# Recognition of a Moritella orphan protein by a nanobody

The target was an orphan protein from Moritella: MLEGNFIAVKSELLIRHIHEFMNHKVSYRILTDYIWEILQDWQRLNVVDNNIASPKEQVFWYLVFELQIRDEVSLLHDKELNSKLNHCILFLQGRLDMPDNCIGIRPN

The starting binder was a 116-residue nanobody: QLQLVESGGGLVQAGGSMRLSCAASGSISGYFMGWHRQAPGKQRELVAAIFRTVTAYDDSVKGRFTISRDNTKNTVYLQMNSLKVEDTAVYYCARYRGRGGGEIYWGQGTQVTVSS

Backbone model:
């Protein structure tokens, strides 16, 4: 799977998991298990290239990182965090411009 | 069971630099690691986090603070430059959840005081 295709496919599925988590249809454990699958699948691609990641990839990794490091209560109830995460989601879906200060780095 | 021990805090003048260390009693390889801080009367807030080569920083510290890790020593570092009085807080190290969830492990904290 090419890097760009990986980000596109994983973004779609990640966004679905986030929405289901926020709507109490899946547990936090299911969301975090999917995040670990993303990380494992990325490692299997064995990307060694240090090219600058696209804006979509940068926001994707920011989103993955935030979901893993924030506690469940904050993810469900922190309005500022939720607004920033939703902006990241809309950008990944092509619906808004790139959010400020949402730059992640690929996990190599 | 895992223990995290922070060190390197103390008193520093504004504009100065300080490096914090977090030694883990077990492996940190394969885990998200991070630093949080808590100023008096405020909530504990994220400062920086790291997984492999991916880092994240609170906007207030970007460009001034750098998180790094040495998995062979089970240690995480926070290099703090251009310190401001607003950076005064107790700094806590964290090892975040692994696959399938679990607990976040916290250190006891180290005081950083920035004087004007």
């Amino acid at each position: 799977m090419l890097e760009g295709n990986f980000i596109a496919v994983k973004s779609e599925l990640l966004i679905r998991h986030i929405h289901e988590f926020m709507n109490h249809k899946v547990s936090y454990r299911i969301l975090t298990d999917y995040i670990w699958e993303i990380l494992q699948d990325w490692q299997r691609l064995n990307v060694v290239d240090n090219n600058i990641a696209s804006p979509k990839e940068q926001v994707f990794w920011y989103l993955v990182f935030e979901l893993q490091i924030r506690d469940e209560v904050s993810l469900l109830h922190d309005k500022e965090l939720n607004s920033k995460l939703n902006h990241c989601i809309l950008f990944l879906q092509g619906r808004l411009d790139m959010p400020d200060n949402c730059i992640g780095i690929r996990p190599n | 069971q895992l223990q995290l021990v922070e060190s390197g805090g103390g008193l520093v003048q504004a504009g100065g630099s300080m490096r914090l260390s977090c030694a883990a009693s077990g492996s940190i390889s394969g885990y998200f690691m991070g630093w949080h801080r808590q100023a008096p009367g405020k909530q504990r807030e994220l400062v920086a986090a790291i997984f492999r080569t991916v880092t994240a920083y609170d906007d207030s510290v970007k460009g001034r603070f750098t998180i790094s890790r040495d998995n062979t020593k089970n240690t995480v570092y926070l290099q703090m430059n251009s310190l401001k009085v607003e950076d005064t807080a107790v700094y806590y190290c964290a090892r975040y959840r692994g696959r399938g969830g679990g607990e976040i492990y916290w250190g006891q904290g180290t005081q950083v005081t920035v004087s004007s």

The site combined a largely hydrophobic helical surface (target W36, L39, F65 and I69), polar neighbors such as Q40, Q43 and Q68, and a terminal loop from I105 to N108. All structures and binding outcomes were computer predictions, not measurements.

Numbering is sequential along each chain, with no antibody scheme applied. Each mutant carried one binder substitution and was compared with the baseline, the best design up to that point.

## The central patch and surrounding loops

R52Q replaced a CDR2 arginine that hydrogen-bonded to target Q43 and lay against N108. The prediction was a probable wash, and the baseline stood. Glutamine only grazed target Q43, P107 and N108, and binder T53 lost its hydrogen bond to the N108 backbone, suggesting that these polar contacts contributed little.

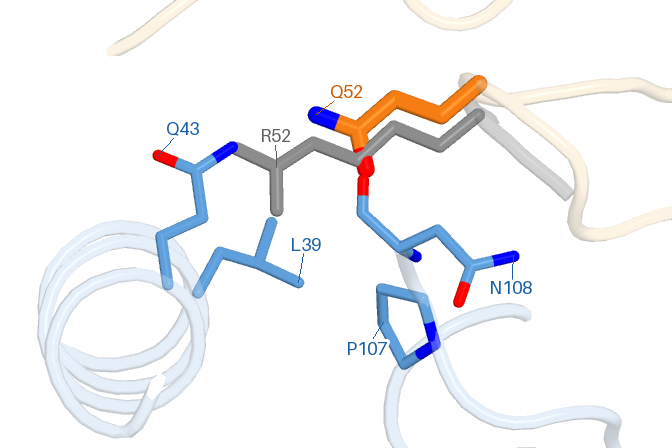
R52Q near target Q43, P107 and N108, with the old side chain gray, the new one orange and target residues blue. These views use one predicted model apiece and draw its polar contacts as dashes; the discussion ignores those that don't recur across predictions.

F32Y added a hydroxyl to the CDR1 ring nestled among target W36, L39, F65, Q68 and I69. The predicted change in binding was a decrease. No reliable pose emerged, but burying a polar group in such greasy surroundings was plausibly costly.

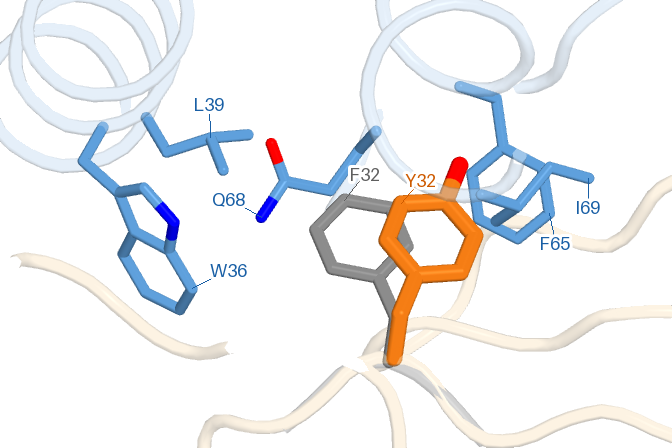
F32Y laid onto the earlier pose, among target W36, L39, F65, Q68 and I69.

I104P altered a CDR3 residue with no steady target contact. Compared with the baseline, it was predicted to enhance affinity, and it was carried forward. Proline made no steady contact either. Binder R52 gained a hydrogen bond to the target P107 backbone, while binder V54 left P107 and binder R97 lost its hydrogen bond to target Y28. These exchanges did not clearly explain the gain; proline may have usefully restrained CDR3.

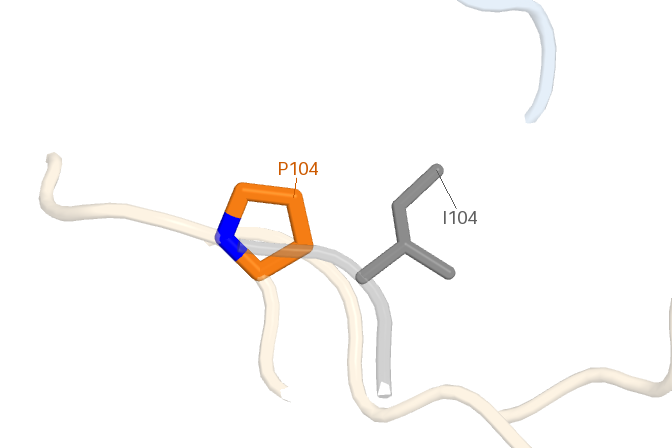
I104P, with no target residue close enough to be drawn.

R99V shortened a CDR3 side chain that rested on target W36 and Q40. The model suggested that it left affinity far lower than before, and gave no dependable pose. Valine perhaps lacked the reach and flat surface that let arginine lie along a tryptophan ring.

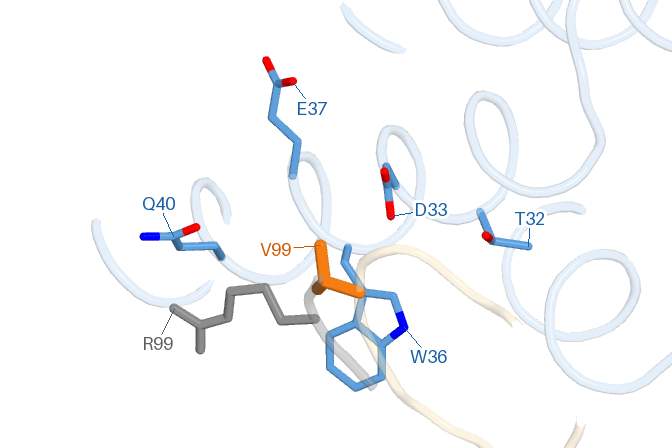
R99V laid onto the earlier pose, near target D33, W36 and Q40.

V54L enlarged a CDR2 residue touching target F65 and I105. For this mutant, predicted affinity stayed level, and valine was retained. The pose shifted, taking leucine to target W42, Q43, P107 and N108, and binder framework residue L46 from target I69 to F65 and I105. The new contacts apparently balanced those lost.

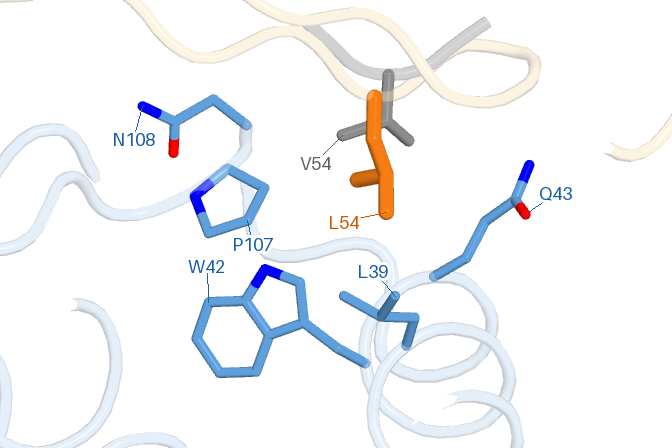
V54L near target W42, Q43, P107 and N108, with the old binder laid onto the new pose.

F32P removed the ring that contacted target W36, L39, F65, Q68 and I69. In this binder, it sharply reduced predicted binding. The mutant could not be placed with confidence; proline probably left the patch uncovered and may also have distorted CDR1.

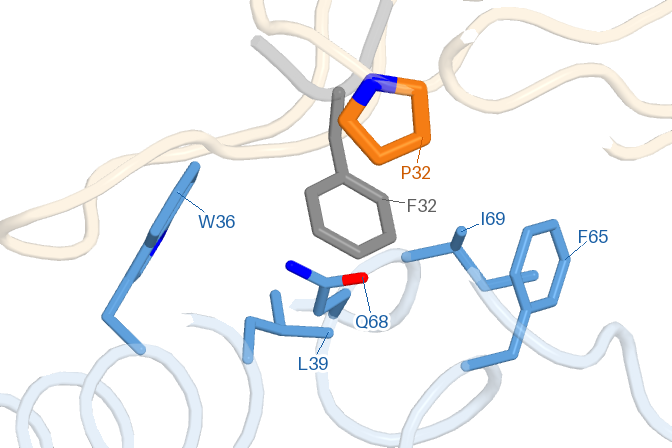
F32P beside target W36, L39, F65, Q68 and I69.

F51V trimmed a CDR2 phenylalanine lying against target W36, L39, F65 and P107. The computed verdict was a probable impairment, with no trustworthy pose. Valine, though hydrophobic, was presumably too small to bridge the helical surface and the terminal loop.

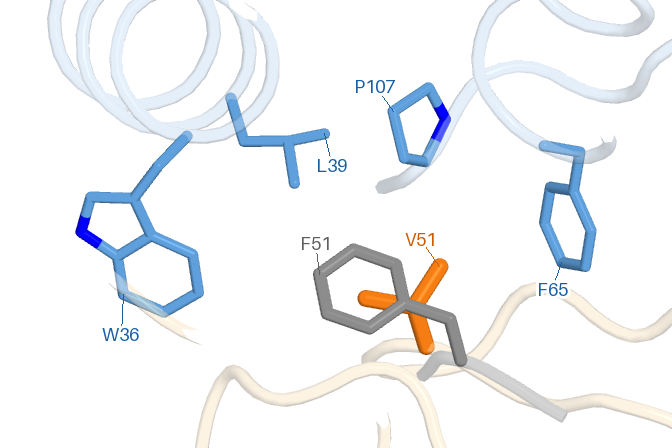
F51V beside target W36, L39, F65 and P107.

V54W put tryptophan where valine met target F65 and I105. The modelled effect on binding was a decrease, and the pose was uncertain. Leucine had been accommodated with a shift, so the larger, rigid indole may have exceeded the available room.

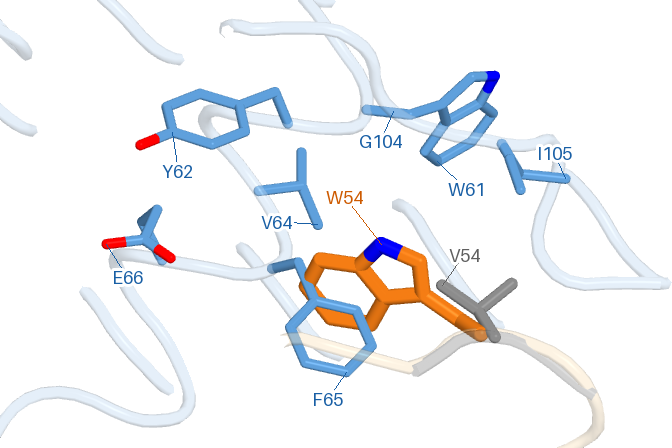
V54W laid onto the earlier pose, near target W61, Y62, F65 and I105.

R52P replaced the arginine that now hydrogen-bonded to target Q43 and the P107 backbone and touched N108. It was predicted to preserve affinity, leaving the baseline unchanged. In a shifted pose, proline rested on target Q43 and binder T53 hydrogen-bonded to that residue, perhaps offsetting binder F32's lost contacts with target F65 and Q68.

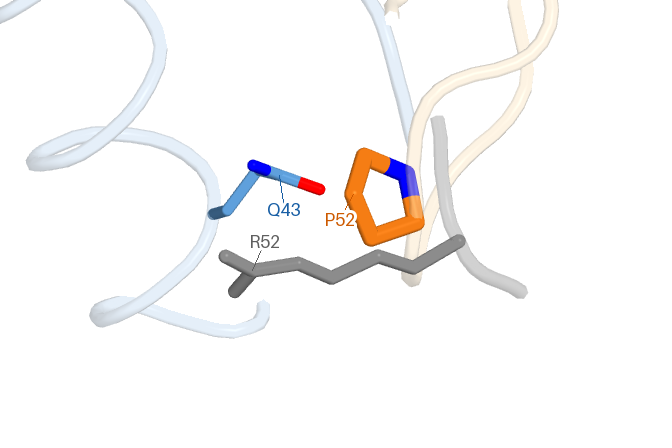
R52P beside target Q43, with the old binder laid onto the new pose.

F32L exchanged the ring amid target W36, L39, F65, Q68 and I69 for a branched aliphatic group. The model put affinity far lower than before and found no convincing pose. Hydrophobicity alone seemed insufficient without phenylalanine's broad, flat face.

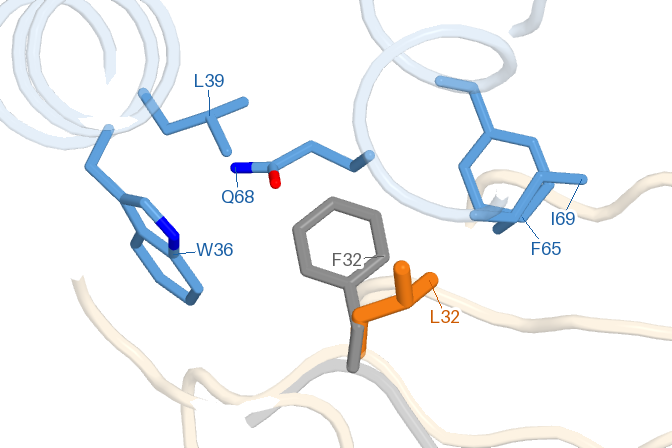
F32L among target W36, L39, F65, Q68 and I69.

R99L placed leucine where arginine contacted target W36 and Q40. Predicted affinity fell steeply relative to the baseline, and no pose was secure. As with valine, a branched aliphatic group may have been a poor substitute for a long side chain with a planar end.

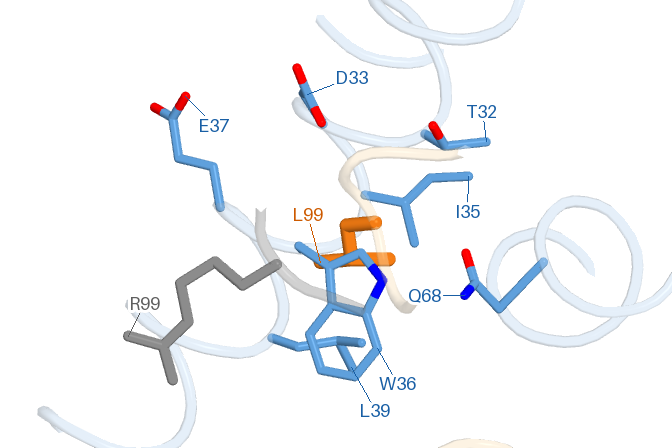
R99L laid onto the earlier pose, near target T32, D33, W36 and Q68.

R52Y introduced an aromatic ring where arginine engaged target Q43, P107 and N108. The substitution reduced modelled binding and left the pose unresolved. Since glutamine and proline had been tolerated, the ring's bulk was a likelier cause than the missing charge.

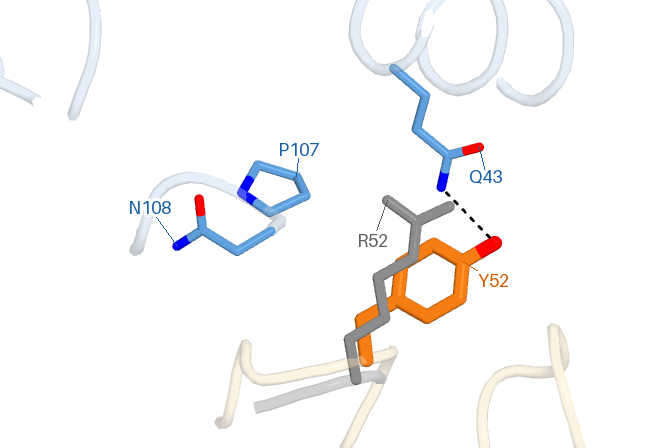
R52Y beside target Q43, P107 and N108.

## CDR3 and CDR1 along the helices

Y96F removed the hydroxyl from a CDR3 tyrosine that only brushed target Q68 and I69. The prediction was a large improvement, and this mutant became the baseline. Phenylalanine had no steady target contact, but the pose shifted. The binder's G30 backbone hydrogen-bonded to target Q40, its Y31 met target W36, and its T53 formed a backbone-to-backbone hydrogen bond with target N108. Binder framework residues A49 and A56 left target F65, and A49 also left I69. The benefit thus appeared indirect, arising from better seating of the loops.

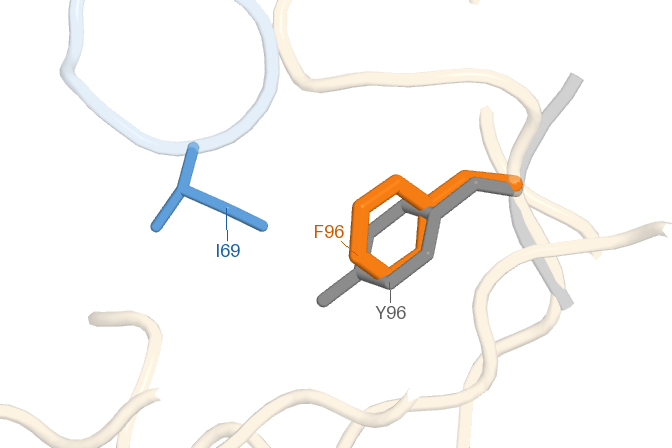
Y96F near target I69, with the old binder laid onto the new pose.

G30Q added a side chain to the CDR1 glycine whose backbone bonded to target Q40. The computed change in binding was a large decrease. Glutamine scarcely reached target W36, the Q40 bond disappeared, and binder Y31 and R97 both lost contact with W36. Glycine's small size or backbone freedom probably allowed the loop's close approach.

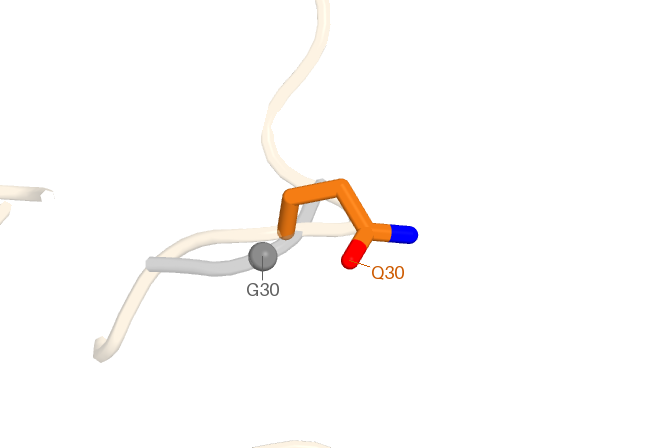
G30Q, with the old binder laid onto the new pose and no target residue close enough to be drawn.

F32P was tried again on this baseline, where the ring touched target L39, F65, Q68 and I69. It was predicted to reduce affinity greatly, and yielded no credible pose. The rearranged interface apparently still depended on the ring.

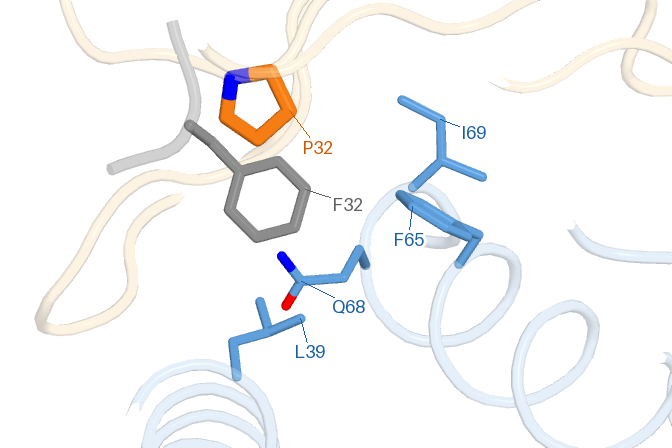
F32P beside target L39, F65, Q68 and I69.

F32M offered the same target residues a flexible, sulfur-containing chain instead. The model suggested much lower affinity than before. In a shifted pose, methionine kept target F65 and Q68 but lost L39 and I69, and binder R99 lost its backbone hydrogen bond with target Q68. A slender chain seemed unable to fill the ring's place.

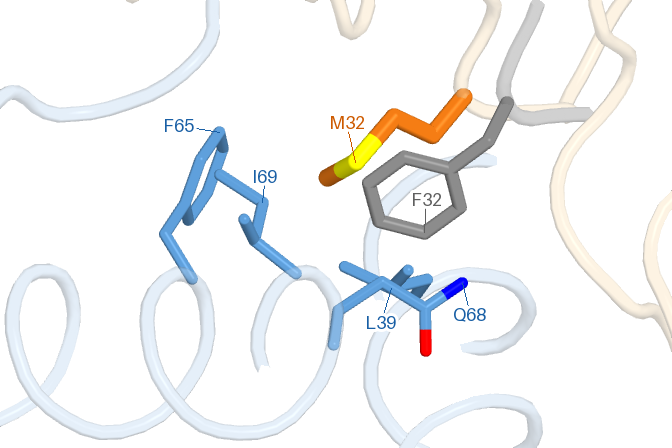
F32M among target L39, F65, Q68 and I69.

## The rim and center of the site

R99F replaced an arginine that now lay along target Y28, Q68, I69, R70 and D71, hydrogen-bonding to the backbones of Q68 and I69. Predicted affinity stayed level, and arginine was kept. Phenylalanine touched target Y28 and D71. Binder F32 and F51 regained target W36, while binder G30 and G100 lost their hydrogen bonds to target Q40 and T32. In this setting a large, planar side chain apparently sufficed without a charge.

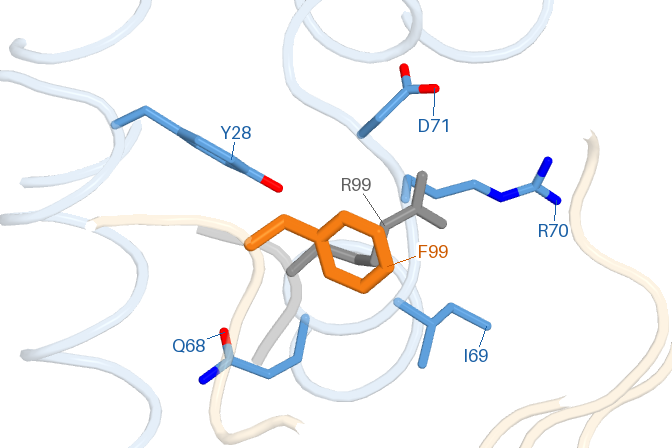
R99F near target Y28, Q68, I69, R70 and D71.

F51V was revisited with the ring contacting target L39, F65 and P107. In this binder, it greatly reduced predicted binding, and no reliable pose was found. Valine again seemed too short to span those residues.

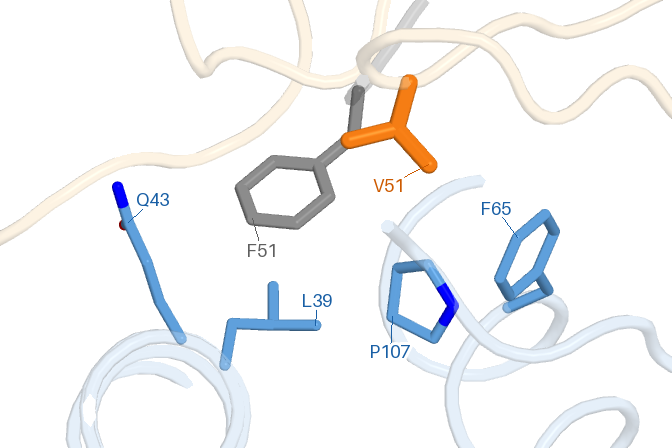
F51V near target L39, Q43, F65 and P107.

## The interface as a whole

The best design carried Y96F and I104P: QLQLVESGGGLVQAGGSMRLSCAASGSISGYFMGWHRQAPGKQRELVAAIFRTVTAYDDSVKGRFTISRDNTKNTVYLQMNSLKVEDTAVYYCARFRGRGGGEPYWGQGTQVTVSS

It was predicted to bind far better than the starting nanobody, with a confidently modelled interface, although neither substituted residue steadily touched the target.

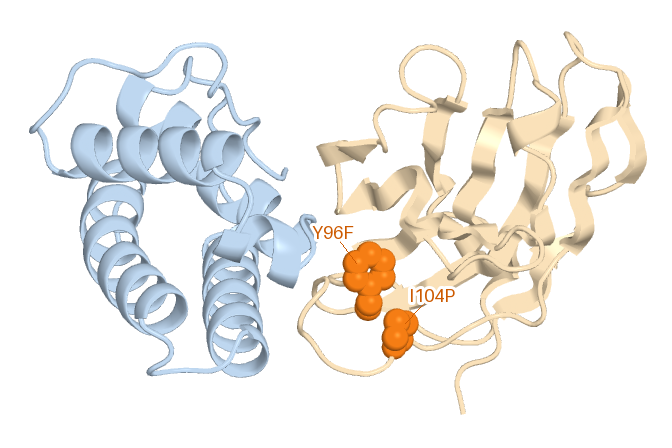
The final complex, with the target pale blue, the binder pale orange and the side chains changed by Y96F and I104P as orange spheres.

The predictions favored phenylalanine at binder positions 32 and 51, covering the target's hydrophobic patch around L39 and F65. Around that core they favored glycine at 30, with its backbone bonded to target Q40, and a large side chain with a planar group, arginine or phenylalanine, at 99. Phenylalanine at 96 and proline at 104 helped, probably by shaping how the loops met the site. The CDR2 edge was more permissive, accepting arginine, glutamine or proline at 52 and valine or leucine at 54.

The predictions disfavored tyrosine, leucine, methionine or proline at binder position 32, valine at 51, glutamine at 30, bulky aromatics at 52 and 54, and, in the earlier pose where they were tried, branched aliphatic residues at 99.